# Side-chain replacements in a minibinder against the KH domain of ribosomal protein uS3

The starting design was a 94-residue minibinder with three helices and two strands, modelled against the type-2 KH domain of small ribosomal subunit protein uS3 from Borrelia duttonii. Its strands paired with the target's backbone, and its second helix lay across a hydrophobic face. Every structure and binding outcome described here was computed, not measured.

Target sequence: IRRETMKFLKGIKFDISDIEIIRNNLQRVTVVISTPRPGSVIGVKGANLEKIGQLLTRKVSKKINIKIKEIK

Starting binder: MEEIIIKKIARKMAKEFKKGQKESLKTGKRVEVILTFYEKNKQDEPASLHFRVIAPLPSKKEVLDYMLIVAGFSALPFGLDPDKLIKQAEKELQ

Co-folded model of the target and the binder:
């Protein structure tokens, strides 16, 4: 079990607190995106989600499911 | 600017995934790779972003797959181009 920390990236404000990649089986993963504002992720960032999925489908041998988790 | 940030992120990811793979191969078990990023240089504000992967990393292909997934989705919180992040991540694992 390992944990690593990266220094500040100045000027970046995060709307997302966690991105967890869960291995469902050998060929399936679920990406859980934790955000206090799921509407902002689904709306404008939703267009980015489709692009991200398309780009990864060409290179990754795993099927990717995306779930958005609202946090307080 | 953006390229410098992308390179720093991709290099950190590669370093951590290589360490995770080394541990996974040594123990024969799954490993937890956690990447933590902090907002700007504020010591009194614990704002952060975590990426978490728990998986066995028995091969270079598994490492590549997971690292590319993390790289692509990191475009969301950082407001960066996912294609550039994925391509840079591939470079860092060569």
């Amino acid at each position: 079990i390992r944990r690593e920390t990266m220094k500040f990236l100045k000027g970046i404000k995060f709307d997302i607190s966690d991105i967890e990649i869960i291995r469902n089986n050998l060929q399936r993963v679920t990406v859980v995106i934790s955000t206090p504002r799921p509407g902002s992720v689904i709306g404008v960032k939703g267009a980015n989600l489709e692009k991200i999925g398309q780009l990864l489908t060409r290179k990754v041998s795993k099927k990717i499911n995306i779930k958005i988790k609202e946090i307080k | 600017m953006e390229e410098i940030i992308i390179k720093k992120i991709a290099r950190k990811m590669a370093k951590e995934f290589k360490k995770g793979q080394k541990e996974s191969l040594k123990t024969g078990k799954r490993v937890e790779v956690i990447l933590t990023f902090y907002e700007k240089n504020k010591q009194d504000e614990p704002a952060s972003l975590h990426f978490r992967v728990i998986a066995p990393l028995p091969s270079k292909k598994e490492v590549l797959d997971y690292m590319l997934i993390v790289a692509g989705f990191s475009a969301l919180p950082f407001g960066l181009d996912p294609d550039k992040l994925i391509k840079q991540a591939e470079k860092e694992l060569q």

The binder's first strand ran along the target's N-terminal segment, while the second paired with target S17, I19 and I21. From helix 2, F73 reached among target I19, V31, I33, I52 and L56. Each step was made on the best design so far, the parent sequence. Residues belong to the binder unless marked as the target's.

## Step 1: P77V

P77, in helix 2, rested against target I16 and I19. Under P77V, predicted affinity held steady, and the parent sequence stayed. Valine touched target F14 and I16, apparently trading one hydrophobic contact for another.

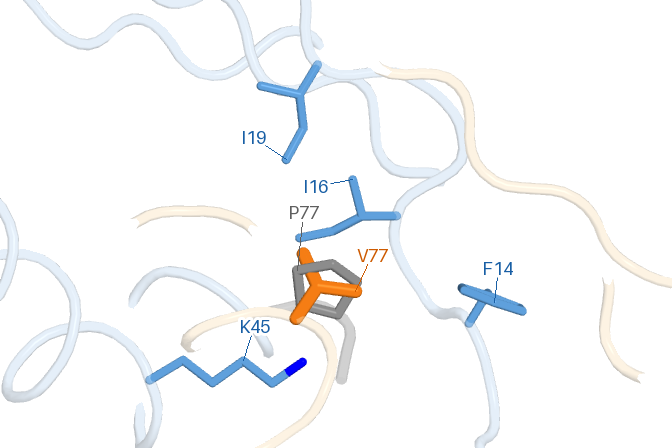
P77V beside target F14, I16 and I19, with the old side chain gray, the new one orange and target residues blue. Throughout, dashed lines are the polar contacts of just the one model drawn; the discussion ignores those that don't recur across predictions.

## Step 2: K19E/F37W/P82K

K19 in helix 1 formed a salt bridge with target E4, F37 in strand 1 touched target M6, L9 and F14, and P82 in helix 3 met target K51, I52 and L55. The predicted effect on affinity was severely detrimental, and the variant was dropped. The pose shifted, E19 and W37 made no lasting contact, and K82 kept only target L55. Tryptophan may have been too bulky, but no single replacement could be blamed.

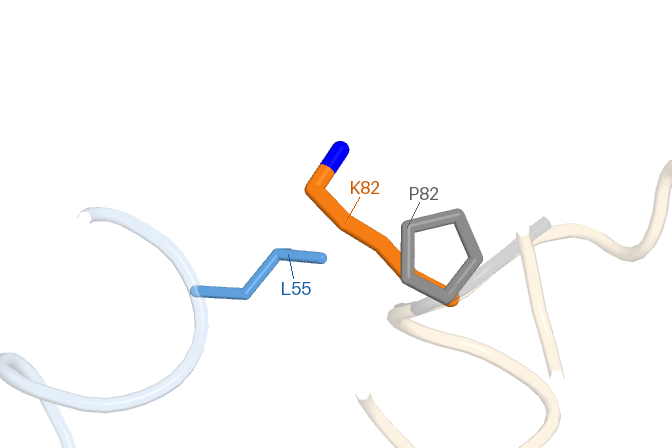
P82K near target L55, with the old binder laid onto the new pose.

## Step 3: L35E/L49Q/H50I/P77N

L35 in strand 1 grazed target E4. In strand 2, L49 touched target F14, I16 and S17, and H50 paired with the backbone of target S17 and I19. P77 lay on target I16 and I19. Computationally, the variant bound comparably to the parent sequence, which was retained. In a shifted pose, E35 was free and Q49 and I50 only brushed the target. N77 hydrogen-bonded to the backbone of target D15 and I16, perhaps compensating.

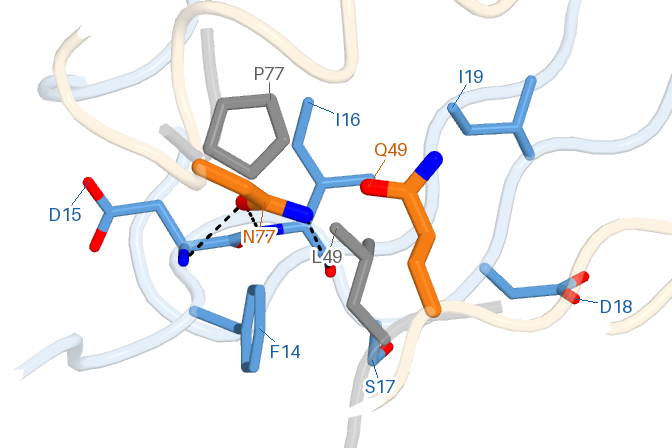
P77N and L49Q with target residues F14 through I19.

## Step 4: R30D/P56N/L68T/G72I

Of the two loop residues, R30 had no stable partner and P56 leaned on target R23. In helix 2, L68 touched target K59 and V60, while G72 scarcely reached target I52. Under these replacements, modelled affinity moved slightly upward, and all four were carried forward. D30 formed a salt bridge with target R23, which N56 only grazed, and T68 kept leucine's contacts. I72 reached target L55, L56 and K59. The charge pair and added hydrophobic bulk were both plausible contributors, though neither was isolated.

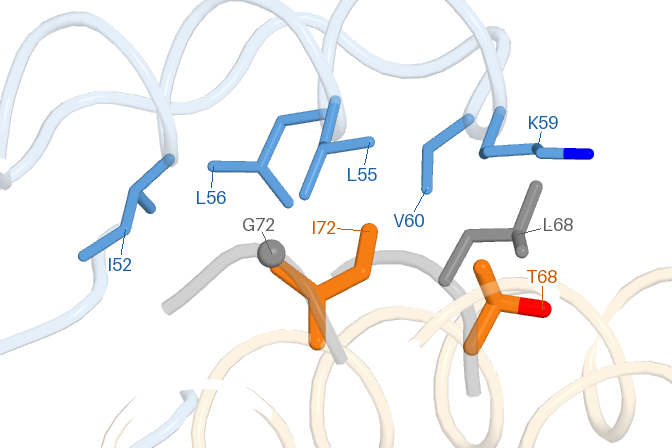
L68T and G72I with target I52, L55, L56, K59 and V60.

## Step 5: L76Q

L76, in helix 2, now lay against target K51, I52 and L55. The prediction was that L76Q strengthened binding, and it entered the parent sequence. Glutamine exchanged those contacts for a hydrogen bond to target N48. In this pose the site may have suited a polar side chain, whether or not that particular bond mattered.

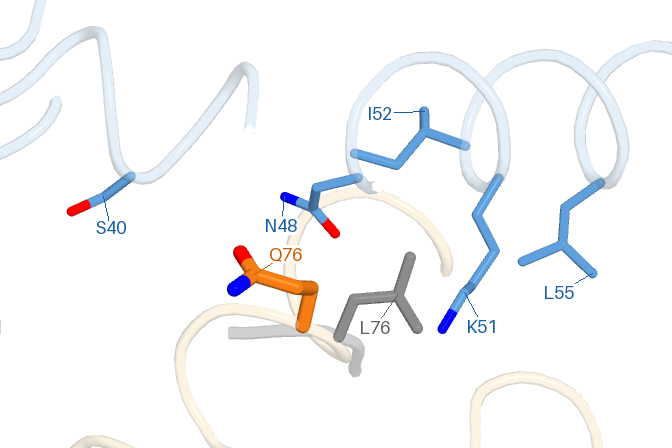
L76Q with target N48, K51, I52 and L55.

## Step 6: S48P/H50R/L57F/Q76L

In strand 2, S48 paired with the backbone of target S17, and H50 with target S17 and I19. Loop residue L57 was free, and Q76 bonded to target N48. In this variant, predicted recognition was probably poorer than in the parent sequence, so it was set aside. R50 added a salt bridge to target D18, F57 stayed free, and L76 returned to target K51 and I52. P48 lost its backbone pairing. Proline's missing amide hydrogen could have been responsible, as could undoing the previous step.

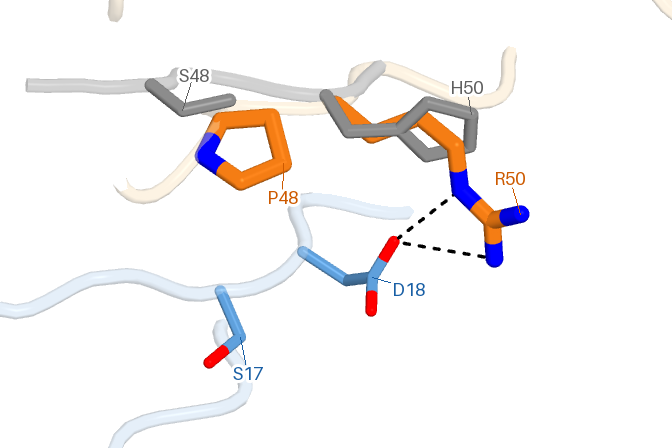
H50R and S48P near target S17 and D18, with the old binder laid onto the new pose.

## Step 7: S48V/L49H/D65E/P82I

S48 contacted target I16 and S17, L49 target I19, and P82 target L55. D65 in helix 2 touched target V60 and formed a salt bridge with target K62. Under these replacements, computed affinity held steady, and none was kept. V48 paired with target D15 and S17, H49 touched target S17, and I82 stayed on target L55. E65 swapped the salt bridge for hydrogen bonds to target S61. Gains and losses seemed to cancel.

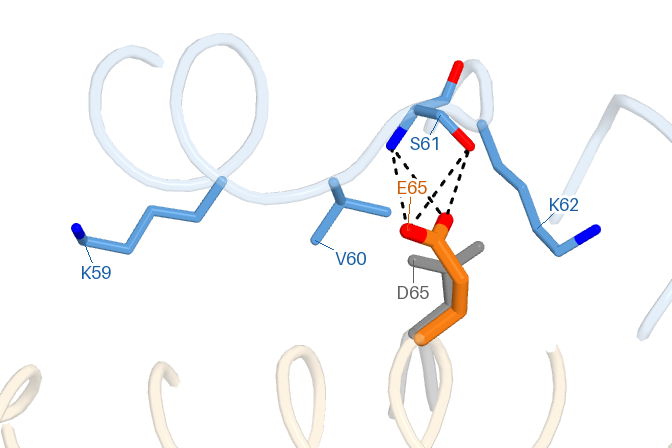
D65E with target K59, V60, S61 and K62.

## Step 8: R52L

R52, in strand 2, paired with the backbone of target I19 and I21 and made a salt bridge with target E20. No effect on affinity was predicted for R52L, and arginine stayed. Leucine preserved the backbone bonds, suggesting that the salt bridge was dispensable.

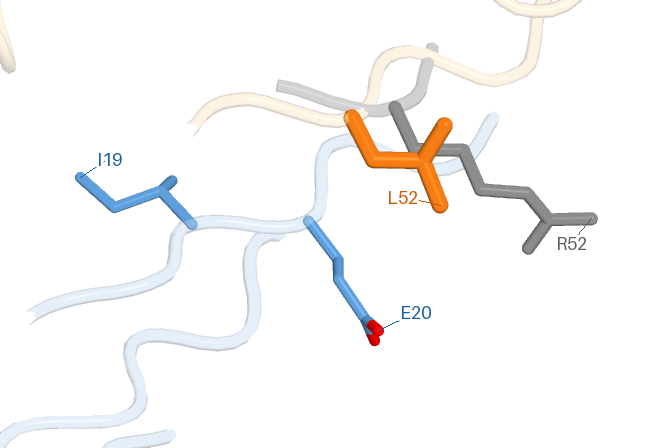
R52L beside target I19 and E20.

## Step 9: Q76K

Q76 was hydrogen-bonded to target N48. Computationally, the binder carrying Q76K bound about as well as the parent sequence, which remained in place. Lysine hardly reached target N48, so glutamine's earlier advantage probably did not depend on that bond alone.

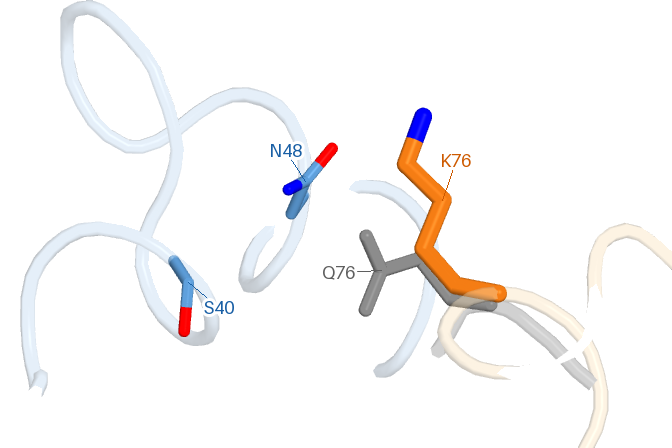
Q76K with target S40 and N48.

## Step 10: Y38N/Q76L/P77V

By now neither Y38 in strand 1 nor P77 had a lasting contact, while Q76 still bonded to target N48. Under Y38N/Q76L/P77V, predicted affinity moved upward, giving a new parent sequence. The pose shifted, placing L76 among target L9, F14 and I52 and V77 on target I16, while N38 remained free. Leucine had earlier lost to glutamine, and P77V alone had been neutral in the starting design, so the benefit likely depended on the new hydrophobic surroundings.

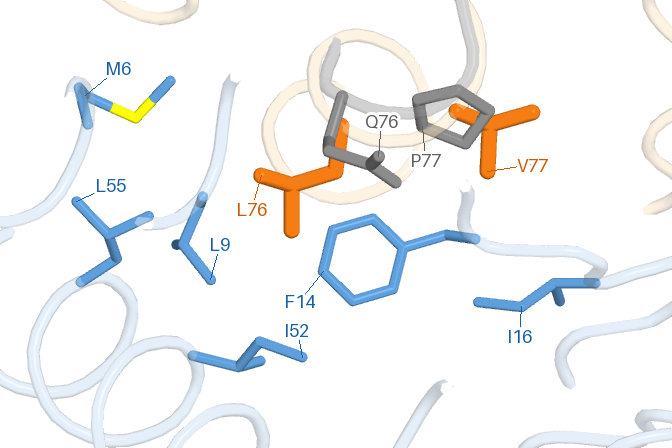
Q76L and P77V with target L9, F14, I16 and I52, the old binder laid onto the new pose.

## Step 11: D30E/H50T/D65L

D30 formed a salt bridge with target R23, and H50 paired with the target strand. D65 touched target V60, hydrogen-bonded to target S61 and bridged to target K62. The calculation suggested that these replacements weakened binding, and they were discarded. T50 kept its backbone bonds, but E30 lost target R23, and L65 lay on target V60 and K62 without either polar bond. Losing the interactions of one or both aspartates was the likeliest cause.

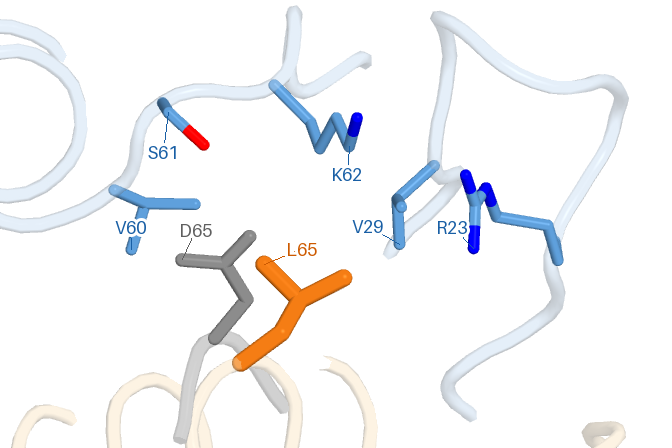
D65L with target V60, S61 and K62.

## Step 12: I4K/E39Q/E45K/P46E

I4 in helix 1, E39 in strand 1 and P46 in strand 2 had no regular partners, whereas E45 formed a salt bridge with target K13. In this variant, modelled recognition roughly equalled that of the parent sequence, which stood. None of the new residues engaged the target, implying that this bridge contributed little.

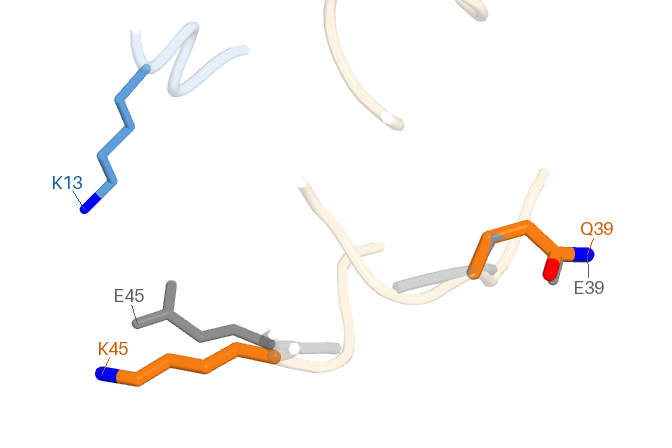
E45K and E39Q with target K13.

## Step 13: M13E/N56L/V77I/P82I

M13 in helix 1 was free of the target, while N56, V77 and P82 touched target R23, I16 and M6, respectively. Under these replacements, expected affinity held steady, and the parent sequence was unchanged. The new residues kept those partners and I77 added target F14, an extra contact that brought no evident benefit.

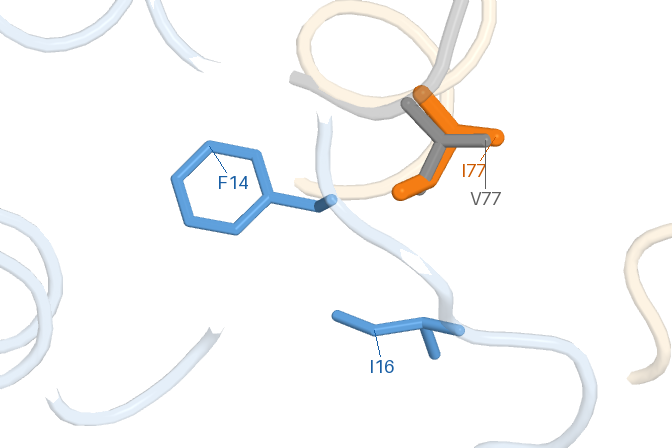
V77I beside target F14 and I16.

## Step 14: L76I

L76 sat among target L9, F14 and I52. The predicted effect of L76I on affinity was detrimental, so leucine stayed. Isoleucine kept only target F14, and binder K42 lost its hydrogen bonds to the backbone of target L9 and I12. Branching nearer the backbone probably fitted this site poorly, despite similar hydrophobicity.

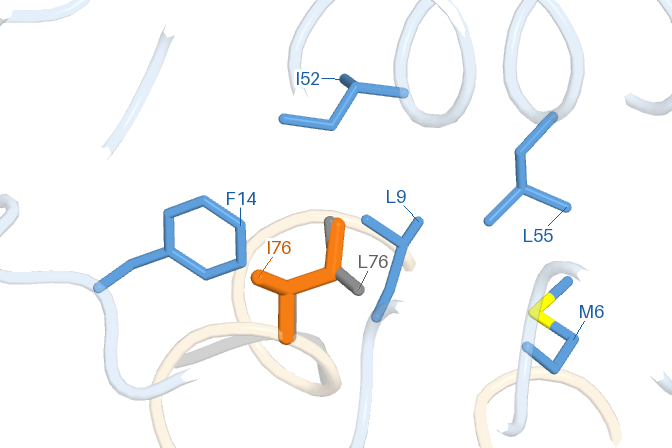
L76I with target L9, F14 and I52.

## The final design and what the target favors

The best design came from step 10 and was predicted to bind far better than the start. It carried R30D/Y38N/P56N/L68T/G72I/P77V, with position 76 back at leucine.

Final binder: MEEIIIKKIARKMAKEFKKGQKESLKTGKDVEVILTFNEKNKQDEPASLHFRVIANLPSKKEVLDYMTIVAIFSALVFGLDPDKLIKQAEKELQ

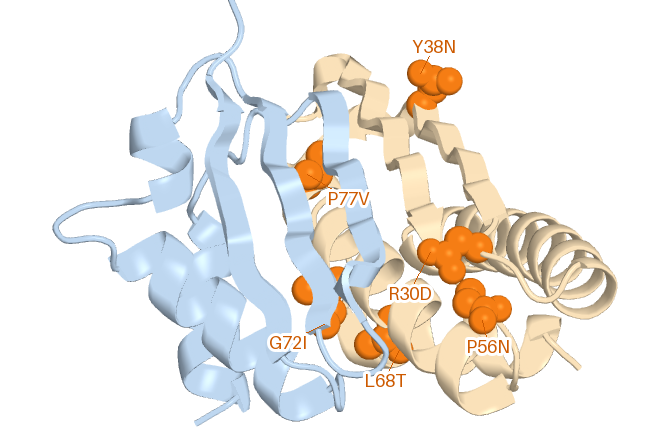
The final complex, with the target pale blue, the binder pale orange and side chains that differ from the start as orange spheres.

The predictions favored a binder whose residues 50, 52 and 54 pair with the target backbone from S17 to R23, with some freedom of side chain at 50 and 52. Beside that strand, they favored a hydrophobic helix face: I69, I72 and F73 around target L56, leucine at 76 reaching target L9, F14 and I52, and valine or isoleucine at 77 on target I16. At the rim, the best models placed aspartates at 30 and 65, opposite target R23 and K62, whereas salt bridges to target E20 and K13 appeared optional.

In the final pose, the predictions argued against isoleucine at 76 and against giving up both aspartates together. Proline at 48 and the K19E/F37W/P82K combination also looked best avoided, although that evidence came from grouped replacements in earlier poses.